Side-chain swaps in a nanobody against bacterial ribosomal protein bS16

The target is small ribosomal subunit protein bS16: MLVKIRLMRIGSKKNPFYRIVATDSRSPRDGKFLEILGHYDPRKKPHHVEINTDRVKDWISKGAQPTVRVGRLISELN

The starting binder is a 124-residue nanobody: QVQLQESGGGLVQAGGSLRLSCATSTHLSSLVDVAWFRQAPGKEREFVAVLLLVFNLTDYANSVKNRFTISRDNAKNTVYLQMNSLKPEDTAVYYCAAGLQFGRYKSPESWDNWGQGTQVTVSS

Predicted starting complex, target first:
């Protein structure tokens, strides 16, 4: 099983809000996820990001791959 | 290809401190993670610490937690390993490694870019 760390939109196009999730790479974008790792609110200033760091580290250490979008998002906020 | 150069090794008494440096040939922003591994004589290369640059998160081998700290200086394209409360068991060649994509960061086999190593010797 290849796990990805990706953004899942739970708001709308006009009011976006996102979860950061661990998911099976073969799951549909809106399908079930394995674990919620955090959330991202682009409407706040500065943009609000909460991440469960211990869980993120555990998934990555086991070979989970952040998507390009997650990598760019986090890179832009740091 | 990312070129890496370790420095800062040497001989130190037990309980002492050293800071290792890993200079990279590229901006740290082009990397996803940088790690330190070590290899004692007759042993396999083992994980010491990682800095997940994108997430600004760190992880450590249990044997070095609370004694070693990994950090960075983006302006100098350098990652550091501060080693405190050193023990004779920490004696090894220390290698840095850098990644352009995520992988199983505790496994030496997951890394393609390595430095040449720097010797750390901790005397009793």
């Amino acid at each position: 099983m290849l796990v990805k760390i990706r953004l899942m939109r739970i708001g709308s196009k006009k009011n976006p809000f996102y979860r950061i999730v661990a998911t099976d790479s073969r799951s549909p974008r809106d399908g079930k996820f394995l674990e919620i790792l955090g959330h991202y609110d682009p409407r706040k200033k500065p943009h609000h990001v909460e991440i469960n760091t211990d869980r993120v580290k555990d998934w990555i250490s086991k070979g989970a791959q952040p998507t390009v979008r997650v990598g760019r998002l986090i890179s832009e906020l740091n | 290809q990312v070129q890496l150069q370790e420095s800062g090794g040497g001989l130190v008494q037990a309980g002492g401190s050293l800071r290792l440096s890993c200079a990279t040939s590229t901006h740290l922003s082009s990397l996803v993670d940088v790690a330190w591994f070590r290899q004692a004589p007759g042993k396999e290369r083992e994980f010491v610490a990682v800095l997940l640059l994108v997430f600004n998160l760190t992880d450590y081998a249990n044997s070095v937690k609370n004694r070693f700290t990994i950090s960075r200086d983006n302006a100098k394209n350098t990652v550091y390993l501060q080693m405190n409360s050193l023990k004779p068991e920490d004696t090894a060649v220390y290698y840095c490694a850098a990644g352009l994509q995520f992988g199983r960061y505790k496994s030496p086999e997951s890394w393609d870019n390595w430095g040449q190593g720097t010797q750390v010797t901790v005397s009793s």

Numbering runs sequentially along each chain rather than by an antibody scheme. The site covers two target helices and the loop between them, where I60, P66 and I74 form a hydrophobic patch bordered by polar residues such as K57, S61, K62 and Q65. The nanobody meets it with V54, F55, L57 and T58 from CDR2, and F102, R104 and Y105 from CDR3.

None of these binders has been made or assayed, so structures and outcomes alike are predictions. Each trial starts from the best design so far, the incumbent, and is compared with it.

Trial 1 modifies the binder through F102E, and its predicted affinity falls sharply. In CDR3, F102 rests against target I60 and P66 and has a backbone hydrogen bond with Q65. With glutamate, no reliable complex emerges. The likely problem is that a charge, costly to strip of water, replaces a ring that covers nonpolar surface.

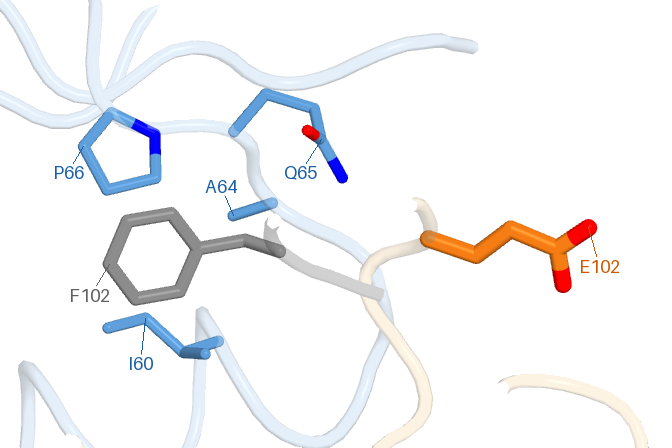
F102E laid onto the earlier pose near target I60, Q65 and P66, with the old side chain gray, the new one orange and target residues blue. In every panel, a dashed line is a polar contact in that particular model; a bond that most other predictions lack is treated as absent in the text.

In trial 2, D33S seems to leave predicted complex formation about where the incumbent has it. Neither aspartate nor serine at this CDR1 position keeps up a contact with the target, which fits the indifference to losing a charge. The swap is not kept.

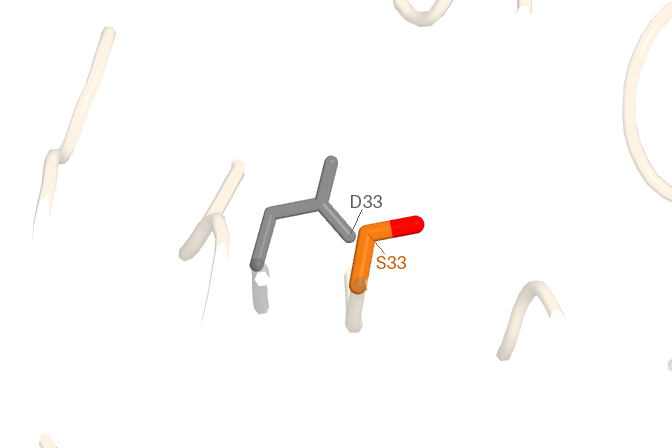
D33S, with no target residue close enough to draw.

Engineered into the incumbent in trial 3, Y105F greatly loosens modelled binding. The CDR3 tyrosine lies against target I60 and S61 and hydrogen-bonds to the backbone of K57. Phenylalanine keeps the ring and lacks only the hydroxyl, yet the binder's placement becomes uncertain. That suggests the hydroxyl is an important anchor.

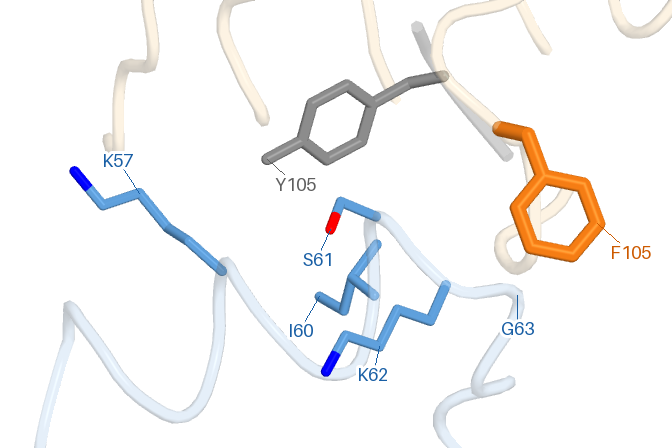
Y105F laid onto the earlier pose, beside target K57, I60 and S61.

Were the binder to take on G103D, as in trial 4, the predicted result would be a loss of binding. Glycine and aspartate alike only graze target I60, G63 and Q65, but the binder's neighboring R104 loses its hydrogen bond to the backbone of target K62. Adding a side chain may disturb a CDR3 shape that flexible glycine adopts easily.

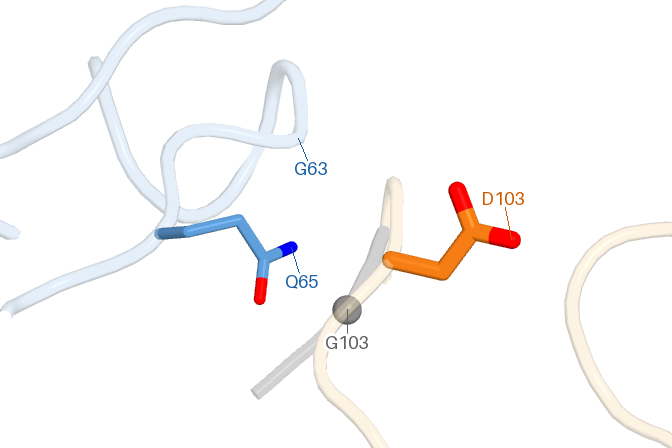
G103D beside target G63 and Q65.

Trial 5 alters CDR2 through V54E+L57V, and computed affinity drops. In the incumbent, V54 touches target G71 and has a backbone hydrogen bond with N78, while binder L57 leans on target T53 and K57. The variant has no dependable placement. Either the new charge or valine's shorter reach could be responsible, and the pair doesn't separate them.

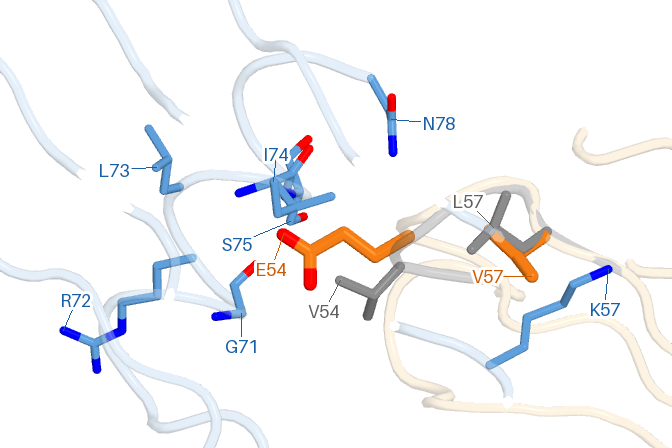
V54E+L57V laid onto the earlier pose, near target K57, G71, I74 and N78.

Relative to the incumbent, R104Q+Y105F in trial 6 is predicted to disfavor complex formation. Binder R104 lies along target K62 and hydrogen-bonds to its backbone, much as Y105 does with the backbone of target K57. With both changed, the docking is uncertain. The loss is milder than with Y105F alone, but the contacts don't say why.

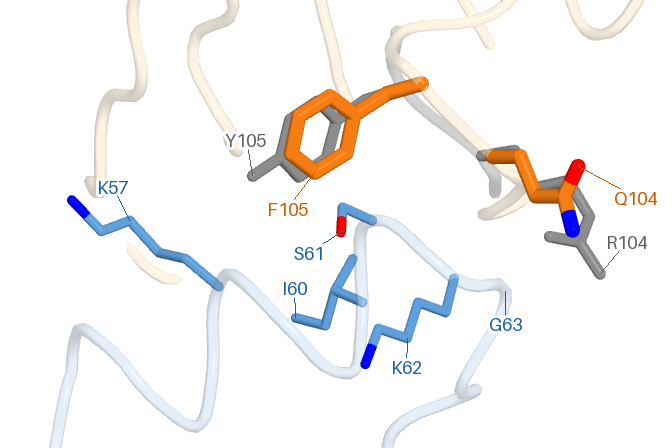
R104Q+Y105F with target K57, I60, S61 and K62.

Built into the incumbent for trial 7, L57F weakens predicted binding severely. The leucine fits against target T53 and K57, whereas the phenylalanine variant finds no convincing fit. Both side chains are hydrophobic, so the trouble is probably the size or shape of a flat, rigid ring against this helix.

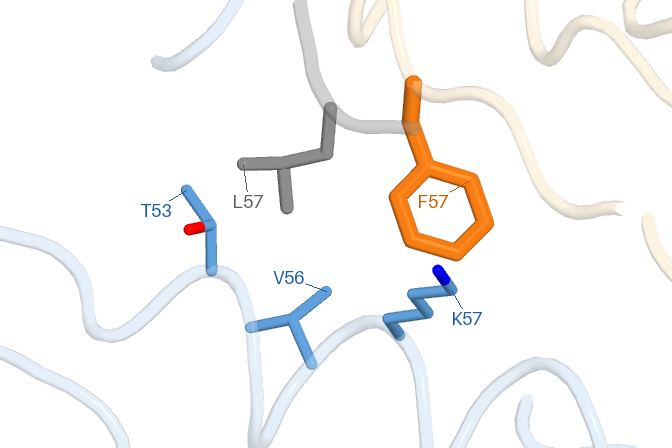
L57F beside target T53, V56 and K57.

If the binder took on F55N, the swap in trial 8, a large loss of binding would be expected. F55 reaches from CDR2 into the cluster of target V56, I60, P66 and I74. Asparagine yields no well-defined complex, presumably because a small polar amide covers little of that greasy surface and finds few hydrogen-bond partners there.

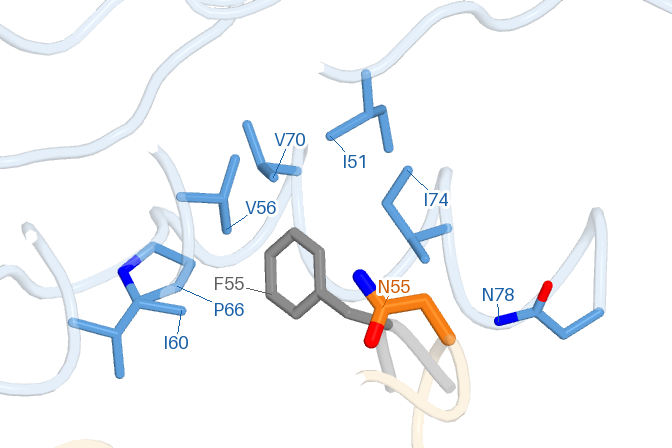
F55N laid onto the earlier pose, among target V56, I60, P66 and I74.

In trial 9 the change is L57I+R104N, and modelled affinity falls steeply. The original residues contact target T53 and K57 from CDR2 and target K62 from CDR3, and the variant cannot be placed with confidence. Isoleucine branches closer to the backbone than leucine, and asparagine is much shorter than arginine. Either could spoil the fit.

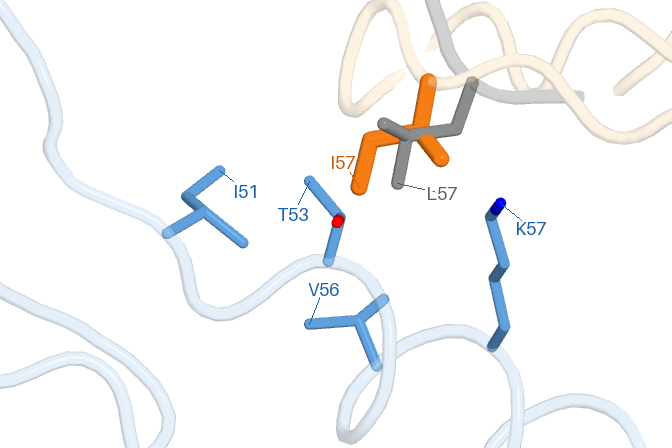
The L57I swap of the pair, near target T53, V56 and K57.

Against the incumbent, trial 10's V54N+Y105L appears in the prediction to strongly disfavor complex formation. A polar amide replaces the valine beside target G71, and leucine lacks the hydroxyl that Y105 offers the backbone of target K57. No trustworthy arrangement results. This agrees with the other Y105 swaps, though V54N may share the blame.

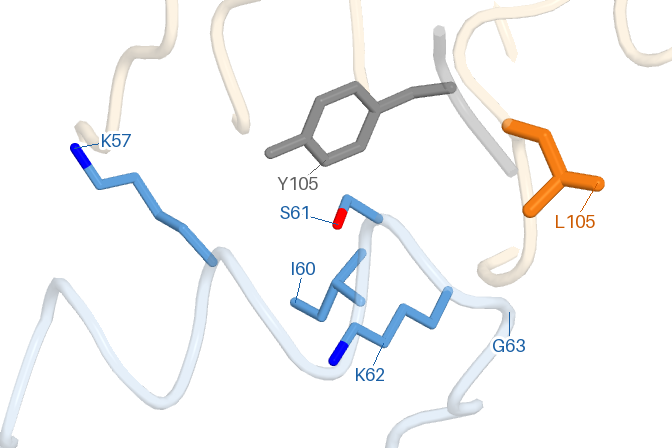
The Y105L swap of the pair laid onto the earlier pose, near target K57, I60 and S61.

Introduced together in trial 11, V54H+F102Y tightens predicted binding. Binder position 54 trades its contact with target G71 and its bond with N78 for a main-chain hydrogen bond to the backbone of S75. Binder Y102 retains the contact with target P66 and the backbone bond with Q65, though it no longer sits steadily against I60. Unlike glutamate, tyrosine preserves the aromatic ring, which plausibly explains why it is accepted. Neither swap is tested alone, so the credit goes to the pair, and both enter the new incumbent.

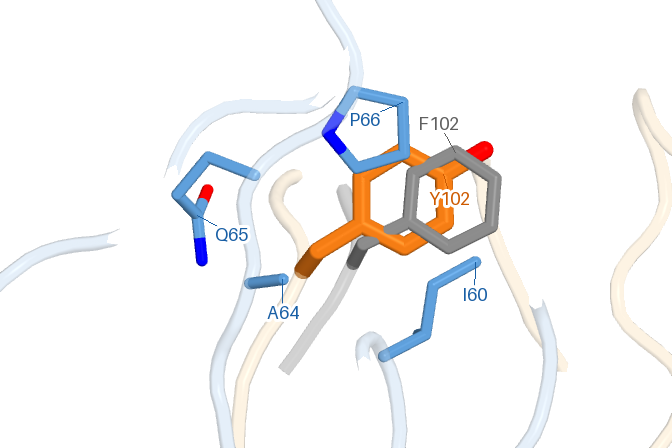
The F102Y swap of the pair, beside target I60, Q65 and P66.

Were this incumbent to take on F55L, as in trial 12, the computed result would be improved binding. Phenylalanine at this stage contacts target V56, I60, P66, V70 and I74. Leucine nestles against P66, G71 and I74, and binder L57 now reaches target I74 too. Unlike asparagine, leucine keeps the position hydrophobic, and its smaller bulk may let CDR2 settle more comfortably. F55L is carried forward.

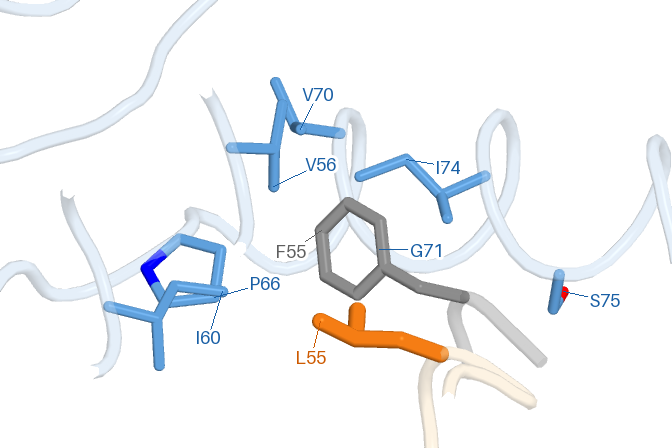
F55L among target V56, I60, P66, G71 and I74.

Trial 13 modifies the binder through L53P, and its predicted affinity rises. Neither residue at this CDR2 position holds a steady target contact, so the effect looks indirect. In CDR3, G103 and Y105 gain backbone-to-backbone hydrogen bonds with target G63 and S61, respectively. Meanwhile, binder L52 loses contact with target I60, binder L55 with target I74, and binder L57 with target T53. Proline restricts the backbone and may reshape CDR2 so that CDR3 seats better, at the cost of some packing. L53P joins the incumbent.

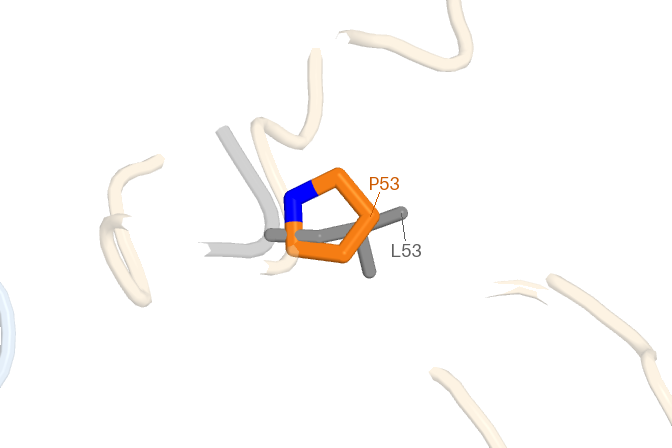
L53P, with no target residue near enough to show.

Relative to that incumbent, Q101R+S107D in trial 14 seems to leave modelled complex formation essentially unaffected. Both CDR3 positions lack lasting target contacts before and after, so the new charges probably have little to act on. Binder N56 shifts its contact from target S75 to N78 with no evident benefit, and the pair is not kept.

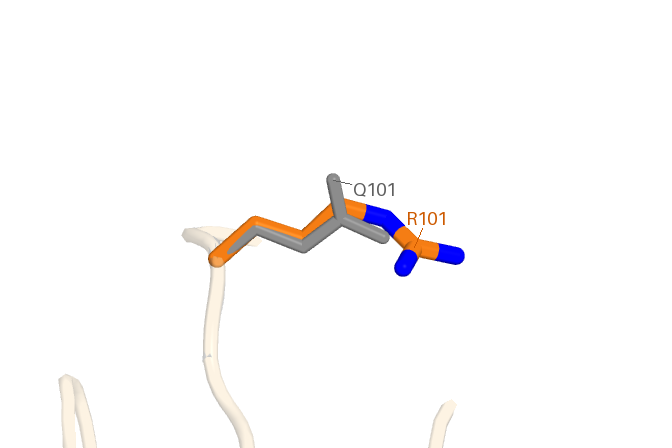
The Q101R swap of the pair, with no target residue in drawing range.

Engineered in alone for trial 15, Q101R roughly preserves predicted binding. Like glutamine, the arginine does not engage the target. Binder N56 picks up a contact with target N78, while binder G103 loses its backbone bond with target G63. These changes may offset each other or simply be minor, and the incumbent stands.

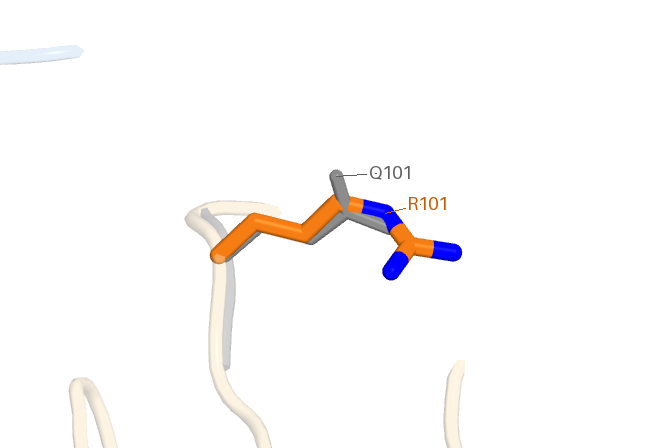
Q101R alone, with no target residue close enough to draw.

Should the binder take on L57H, as in trial 16, the expected result would be a large loss of binding. The leucine rests against target K57, and with histidine the complex is poorly defined. Lysine has a long hydrocarbon stem, which plausibly suits a flexible aliphatic neighbor better than a polar ring. The incumbent keeps its leucine.

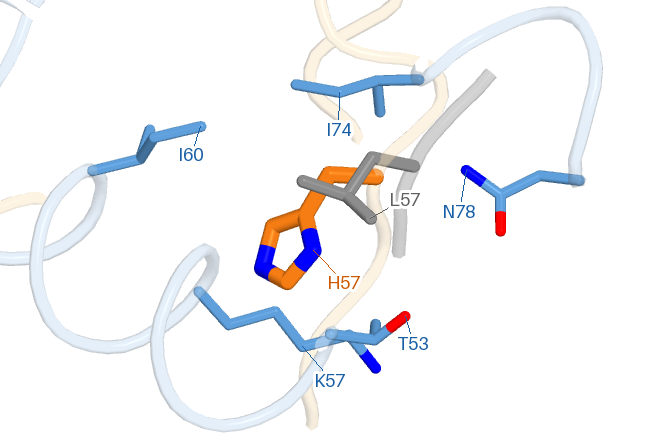
L57H laid onto the earlier pose, near target T53, K57, I60 and I74.

The best design overall carries L53P+V54H+F55L+F102Y, has a confidently modelled interface, and is predicted to bind far better than the start: QVQLQESGGGLVQAGGSLRLSCATSTHLSSLVDVAWFRQAPGKEREFVAVLLPHLNLTDYANSVKNRFTISRDNAKNTVYLQMNSLKPEDTAVYYCAAGLQYGRYKSPESWDNWGQGTQVTVSS

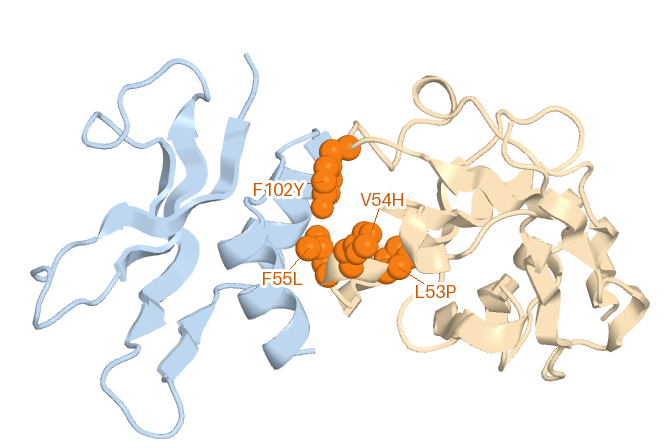
The whole final complex, with the target pale blue, the binder pale orange and side chains that differ from the start as orange spheres.

The predictions favor a binder that covers the hydrophobic patch around target I60 and P66 and surrounds it with hydrogen bonds, many involving backbone atoms. In the final CDR2, L55 contacts target P66 and G71, while backbone bonds link binder L55 to target S75 and N78, binder N56 to target N78, and binder T58 to target K57. Binder L57 and D59 also lie against that lysine. Position 55 does best with a hydrophobe of moderate size, and leucine at 57 beats every variant tried, although valine and isoleucine appear only in pairs. Proline at 53 seems to help through loop shape, while the separate value of H54 is unknown.

In CDR3, the predictions favor an aromatic ring at 102 against target I60, Q65 and P66, glycine at 103, and tyrosine at 105 with its hydroxyl reaching the backbone of target K57. Arginine at 104, beside target K62, is the cautious choice, since it is never changed alone. They argue against acids at binder positions 102 and 103, a small polar residue at 55, rings at 57, and losing the hydroxyl at 105. The charge changes tried at binder positions 33, 101 and 107, which make no steady contact, bring no predicted gain.